Fitting a nanobody to a bacterial glyoxalase

A tyrosine on one of this bacterial glyoxalase's helices offers a binder a broad aromatic surface to lean against. The rest of the site includes strands that mix methionines and other greasy side chains with threonines and glutamates. Our binder is a 117-residue nanobody.

Target sequence: MEKLNQVMLYVDDVEKAKAFWTETLEFVVVSETPLAEDYVAVEVSPTKDAETSLTIMAKEFIEKYSPEVNLGTPSLMFKEKNFDALYSKLNDLGLTGHDIVEMNGQRVFNFQDGQGNYFAVSD

Starting nanobody: QVQLVESGGGLVQSGDSLRLSCTASGRTSSIQTTGWYRQAPGKRRELVADIVFGYLLVYADSVKGRFTISRDNTKDTVYLQMNSLKPEDTAVYYCNAYVKSDQKLYWGKGTQVTVSS

Modelled complex:
């Protein structure tokens, strides 16, 4: 294995998730893959050349066609150069859960996507 | 670009088995989905089976338990094993593949499967 290519994120509303990751977090759309019955898988990443992307799929699609798949949110930590600016943006939107914490020389905060999925950011 | 060529169709009797093959050529490394659809006369093309992102197996309810999709990555070939065939399985079977680099869905020309009573 050479790299982590994609992480699957299963959500209730794919268009809402697309908007959150691209508009609020300024990720770019890498691809939109058509699936059966007009479902779409949306791949987003911080930049077009990022090594790892998120692929967003509807929980409903998975429940219907592959019900054995674990729908749980993966525990992800992102790195951010503009850490304080990102925290302030998400905090002003009411999407942070706790104050910034410091551990081993790094600062960390958590955020949510508005659909009950939680993620972390470090500096 | 990707080209898809189906084979393995034919005329069989109810209860028989057939195995369809779809061989991809060209820039196959960026295929994200590949699978099978079918279209009977006067009907819309419908999903049969799909391999999504190389590992998620998707089946239509009408074929679940009877049909099996598989892939041989060394040959860029997708198979559809069709067991316990019924007359209602009669259709032209198309393979397809979504290629990320082109942002396009490619289709084969189709292969006829006819199941008589």
């Amino acid at each position: 294995m050479e790299k982590l290519n994609q992480v699957m994120l299963y959500v209730d509303d794919v268009e809402k998730a697309k908007a959150f990751w691209t508009e609020t977090l300024e990720f770019v759309v890498v691809s939109e893959t058509p699936l059966a019955e007009d479902y779409v898988a949306v791949e987003v990443s911080p930049t077009k050349d990022a090594e790892t992307s998120l692929t967003i799929m509807a929980k409903e699609f998975i429940e219907k066609y592959s019900p054995e798949v674990n729908l749980g949110t993966p525990s992800l930590m992102f790195k951010e150069k503009n850490f304080d600016a990102l925290y302030s943006k998400l905090n002003d939107l009411g999407l942070t859960g706790h104050d910034i914490v410091e551990m081993n020389g790094q600062r960390v905060f958590n955020f949510q996507d508005g659909q009950g999925n939680y993620f972390a950011v470090s500096d | 670009q990707v080209q898809l060529v189906e084979s393995g169709g034919g005329l069989v009797q109810s209860g028989d088995s057939l195995r369809l093959s779809c061989t991809a050529s060209g820039r196959t490394s960026s295929i994200q989905t590949t699978g099978w659809y079918r279209q009977a006369p006067g009907k819309r093309r419908e999903l049969v089976a799909d391999i999504v992102f190389g590992y998620l197996l998707v089946y239509a309810d009408s074929v679940k338990g009877r049909f099996t999709i598989s892939r041989d990555n060394t040959k860029d070939t997708v198979y559809l094993q069709m067991n316990s065939l019924k007359p209602e399985d009669t259709a032209v079977y198309y393979c397809n593949a979504y290629v990320k680099s082109d942002q396009k869905l490619y289709w084969g020309k189709g292969t006829q499967v006819t199941v008589s009573s």

Each binding verdict here is a prediction drawn from a modeled interface, so structures and outcomes alike are computed, not measured. Residues are numbered sequentially along each chain, with no antibody scheme.

That tyrosine is the target's Y65, and it starts out against the nanobody's L47 and V58. The nanobody's CDR1 and CDR3 loops meet the target strand around T33, while CDR2 touches both strand and helix residues. Each candidate is compared with the reference, the best design so far.

Does Q32N strengthen or weaken the complex? Prediction: it strengthens it. This CDR1 residue hydrogen-bonds to the target's T33 as either glutamine or asparagine, and the nanobody's Y55 gains a hydrogen bond to the target's Y10. The shorter amide may let the loops settle more comfortably. Q32N enters the reference.

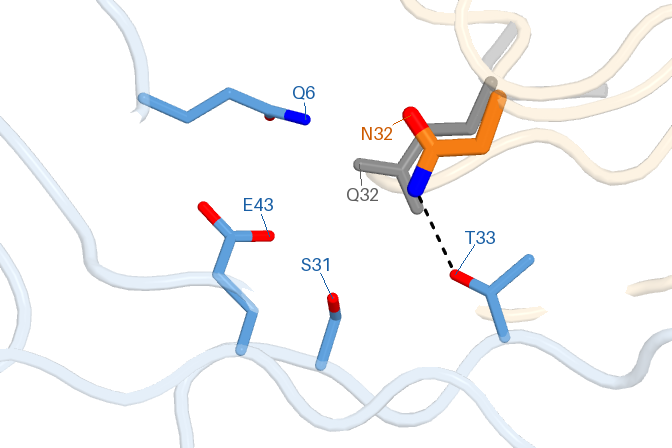
Q32N near target Q6, S31, T33 and E43, with the old side chain gray, the new one orange and target residues blue. Each close-up shows one of several predicted models, with close polar atoms joined by dashes; some don't hold up in repeat predictions, and the text doesn't count them.

Briefly, what does N32L do to binding? Prediction: it impairs it badly. Leucine is close to asparagine in size but has no polar tip. The hydrogen bond disappears, leaving only a graze of the target's S31 and T33, two hydroxyl-bearing residues that probably prefer a polar neighbor.

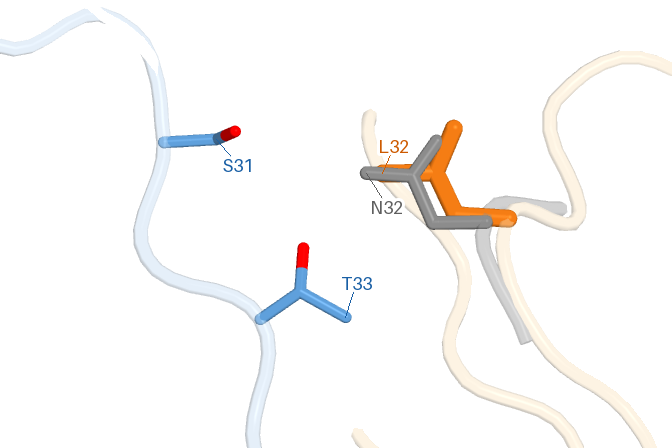
N32L beside target S31 and T33.

What does N32L/Q103E/L105R do to affinity? Prediction: it reduces it. L32 rests against the target's T33 without a hydrogen bond. In CDR3, E103 gives up glutamine's faint touch on target V30, while R105 reaches the backbone of target P34 with a hydrogen bond that leucine could not make. Several CDR2 contacts also shift or vanish. The setback is smaller than with N32L alone, though the two CDR3 substitutions cannot be told apart.

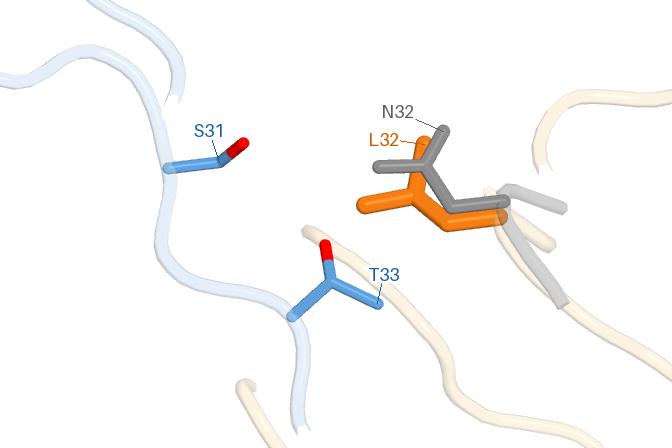
The N32L substitution of this candidate, with target S31 and T33.

Is the complex stronger or weaker with F53S? Prediction: far weaker. The CDR2 phenylalanine lies across the target's M8, A41, T55 and M57. With serine, the model finds no convincing placement for the nanobody, which suggests that the ring is an anchor a small polar group cannot replace.

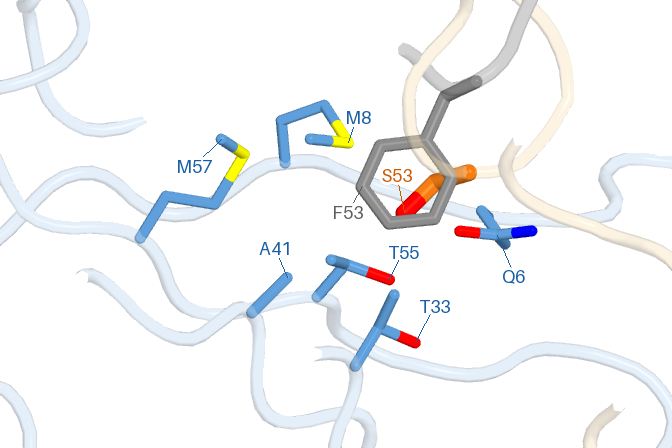
F53S among target Q6, M8, T33, A41, T55 and M57.

And binding with L56N/Y59R/Y98H? Prediction: severely impaired. In the reference, CDR2's L56 sits against target I62 and S66, and Y59 brushes target Y65. CDR3's Y98 covers target T33 and P34 and hydrogen-bonds to the E32 backbone. The candidate has no reliable bound arrangement, so blame cannot be divided.

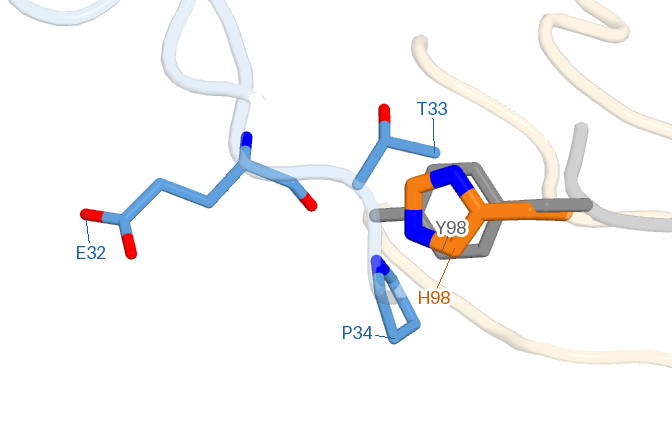
The Y98H substitution of this candidate, with target E32, T33 and P34.

What happens to affinity with Y55H? Prediction: it rises. This CDR2 position trades a hydrogen bond with target Y10 for contact with target M8, and the nanobody's F53 loses touch with M57. The smaller ring may simply fit better beside the methionine. Y55H joins Q32N in the reference.

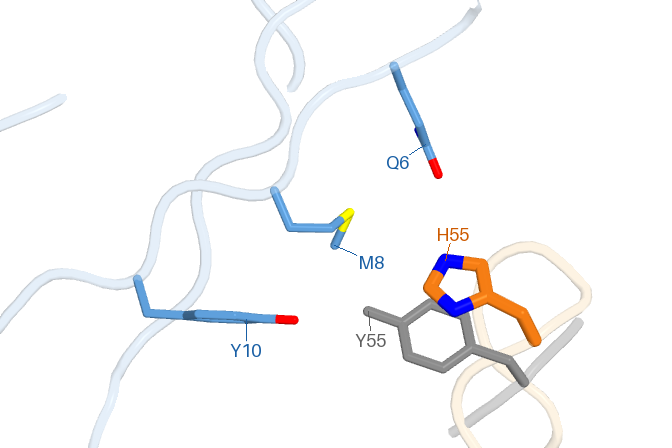
Y55H near target Q6, M8 and Y10.

Does F53L strengthen or weaken the complex? Prediction: it weakens it greatly. Phenylalanine touches the target's A41 and T55, while leucine keeps only T55. Greasiness alone seems insufficient, perhaps because a short, branched side chain cannot span the patch.

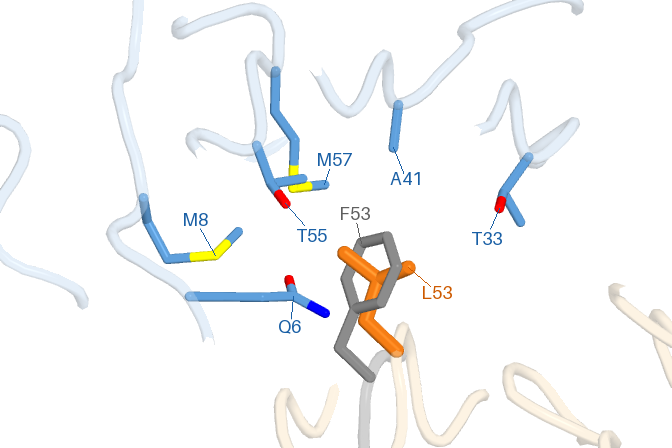
F53L among target Q6, M8, T33, A41, T55 and M57.

In short, how does F53H affect binding? Prediction: it impairs it sharply. Histidine keeps the contacts with target A41 and T55, adds E43, and hydrogen-bonds to Q6, T33 and T55. That looks like a richer interface, but burying a polar ring means stripping away its water, a cost the new bonds may not repay.

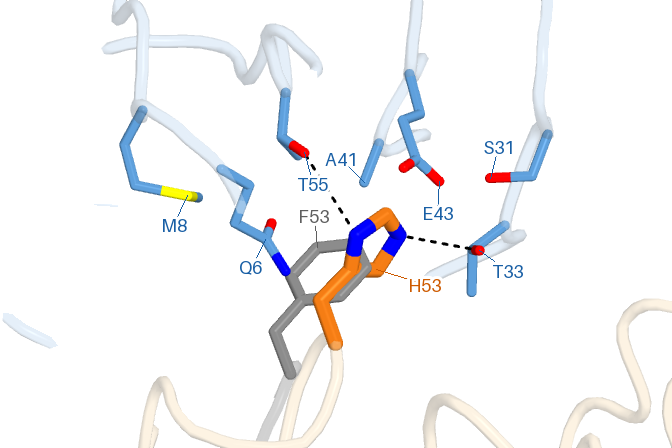
F53H among target Q6, M8, T33, A41, E43 and T55.

What does V52P/L57Q/Y98K do to affinity? Prediction: it reduces it drastically. In the reference, CDR2's V52 touches target L35, L57 bonds through its backbone to target S66, and Y98 covers target T33 and P34. No trustworthy complex emerges after the change. Proline could distort CDR2 and lysine lacks a flat face, but no single cause is isolated.

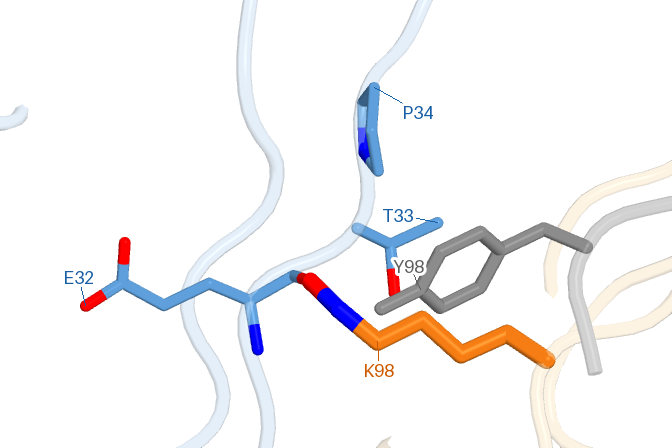
The Y98K substitution of this candidate, with target E32, T33 and P34.

Does Y98H alone strengthen or weaken the complex? Prediction: it weakens it by a wide margin. Histidine still meets target T33 and P34 but loses the hydrogen bond to the E32 backbone. The nanobody's Q103 picks up a bond to that backbone, while K100 slips off target S31. Since the backbone finds another partner, the smaller, more polar ring may be the greater problem.

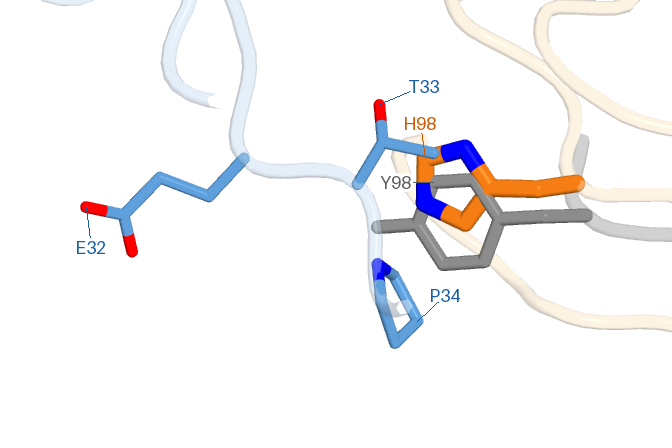
Y98H beside target E32, T33 and P34.

Briefly, what about L56H and binding? Prediction: it is much impaired. Histidine touches target M57 and I62, just as leucine does. Elsewhere, though, the framework's L47 leaves target A36 and Y65, and L57 loses its backbone bond to S66. A rigid, polar ring between two greasy residues may push this side of the nanobody out of position.

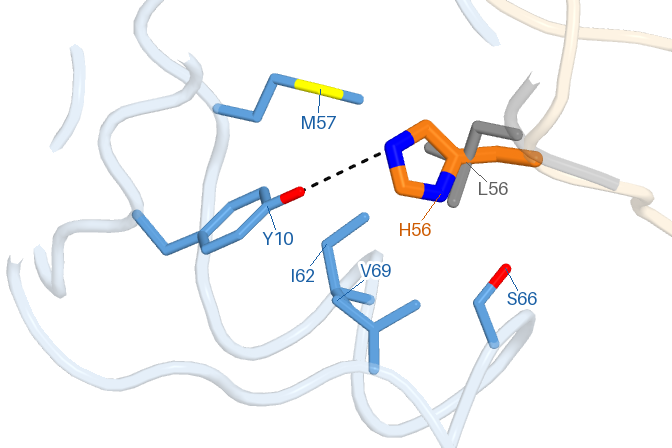
L56H among target Y10, M57, I62, S66 and V69.

Where does F53Y take affinity? Prediction: down. Tyrosine retains target A41 and T55 and also reaches Q6 and M8, so lost contacts do not explain the result. Its hydroxyl gains no hydrogen bond and may be unwelcome in this patch.

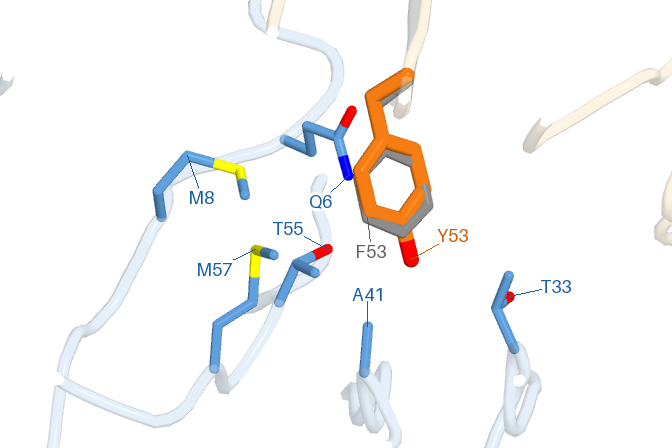
F53Y among target Q6, M8, T33, A41, T55 and M57.

Does Y98W/Q103R/L105R strengthen or weaken the complex? Prediction: it strengthens it. Tryptophan lays a larger ring over target T33 and P34, without tyrosine's bond to E32, so that bond appears dispensable. R105 again hydrogen-bonds to the P34 backbone, where leucine had no lasting contact. Position 103 has no lasting contact before or after. Credit belongs to the group, and all three substitutions enter the reference.

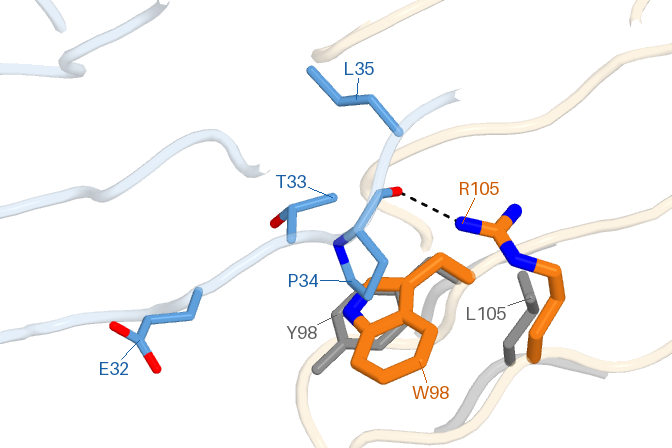
Y98W and L105R beside target E32, T33, P34 and L35.

What does the nanobody's T33V do to binding? Prediction: nothing appreciable. This CDR1 threonine only skims the target's T33 and L35. The similarly shaped valine does likewise and brushes P34 too, suggesting that the hydroxyl matters little. The reference stays.

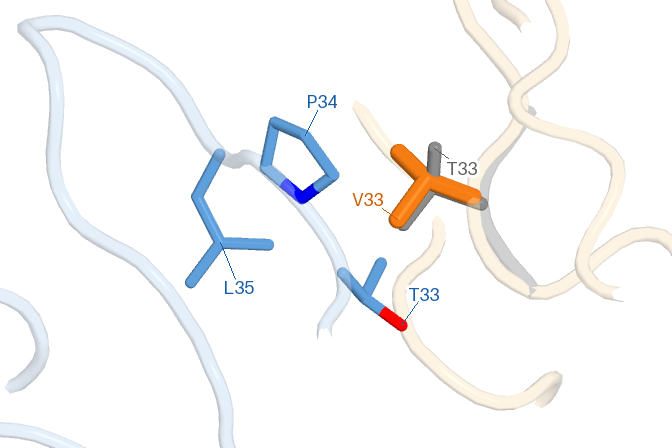
Nanobody T33V near target T33, P34 and L35.

What does F53M do to affinity? Prediction: it leaves it about the same. Phenylalanine now contacts target Q6, A41 and T55. Methionine keeps the latter two, adds T33 and E43, and bonds to Q6 through its backbone, while the nanobody's H55 loses a hydrogen bond it has formed with Q6. A long, flexible, nonpolar chain can apparently stand in for the ring. The reference keeps F53.

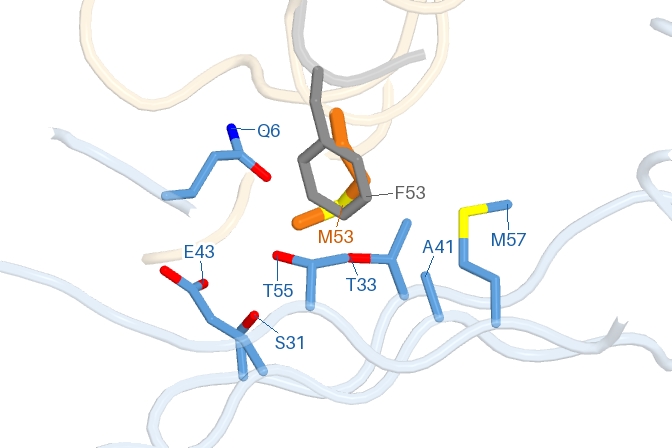
F53M among target Q6, T33, A41, E43, T55 and M57.

Does T33V/V52L/K104Q strengthen or weaken the complex? Prediction: it does neither. V33 remains marginal, and position 104 in CDR3 makes no sustained contact either way. L52 keeps target L35 and extends to F61, but the nanobody's V58 loses F61, so one contact may just replace another. The reference is unchanged.

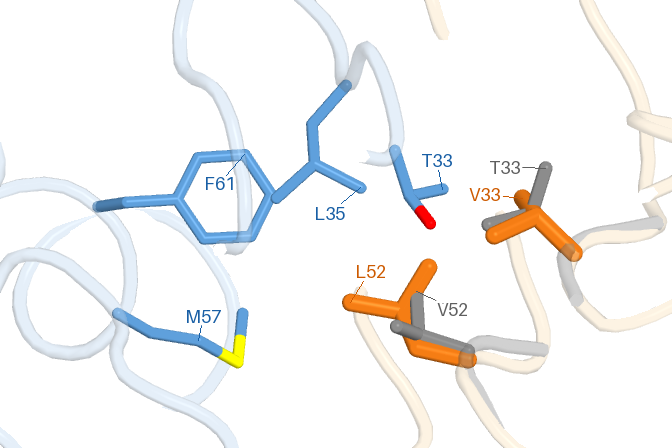
Nanobody V52L and T33V near target T33, L35, M57 and F61.

The best design overall is Q32N/Y55H/Y98W/Q103R/L105R. It has a confidently modeled interface and is predicted to bind far better than the starting nanobody.

Final nanobody: QVQLVESGGGLVQSGDSLRLSCTASGRTSSINTTGWYRQAPGKRRELVADIVFGHLLVYADSVKGRFTISRDNTKDTVYLQMNSLKPEDTAVYYCNAWVKSDRKRYWGKGTQVTVSS

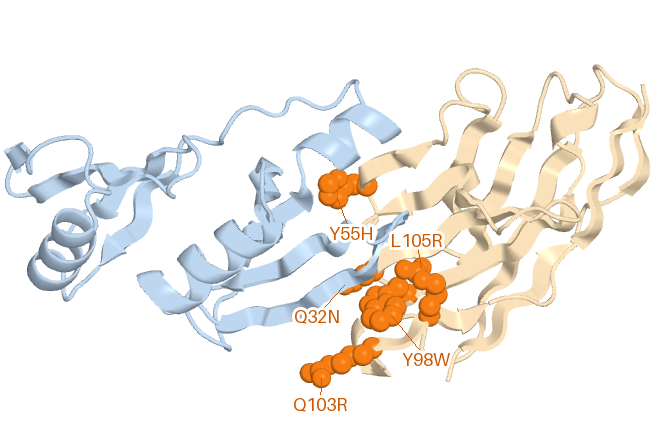
The final complex, with the target pale blue, the nanobody pale orange and side chains that differ from the start as orange spheres.

So what does this target want? In CDR2, the predictions favor a large nonpolar side chain at 53, phenylalanine or methionine, over the target's A41 and T55. They favor histidine over tyrosine at 55, beside target M8 and Q6, and leucine at 56 against M57 and I62. The nanobody's L47 and V58 continue to flank target Y65, supported by backbone hydrogen bonds from L57 and Y59, though these positions were never varied alone.

Along the target's S31 to P34 stretch, the predictions favor a short amide at nanobody position 32 and a large aromatic at 98. The best combination pairs W98 with an arginine at 105 that reaches the target backbone, and it retains the salt bridge between K100 and target E43.

The things to avoid, according to the models, are leucine at 32, histidine at 56 or 98, and short or polar side chains at 53, even when they bring extra hydrogen bonds.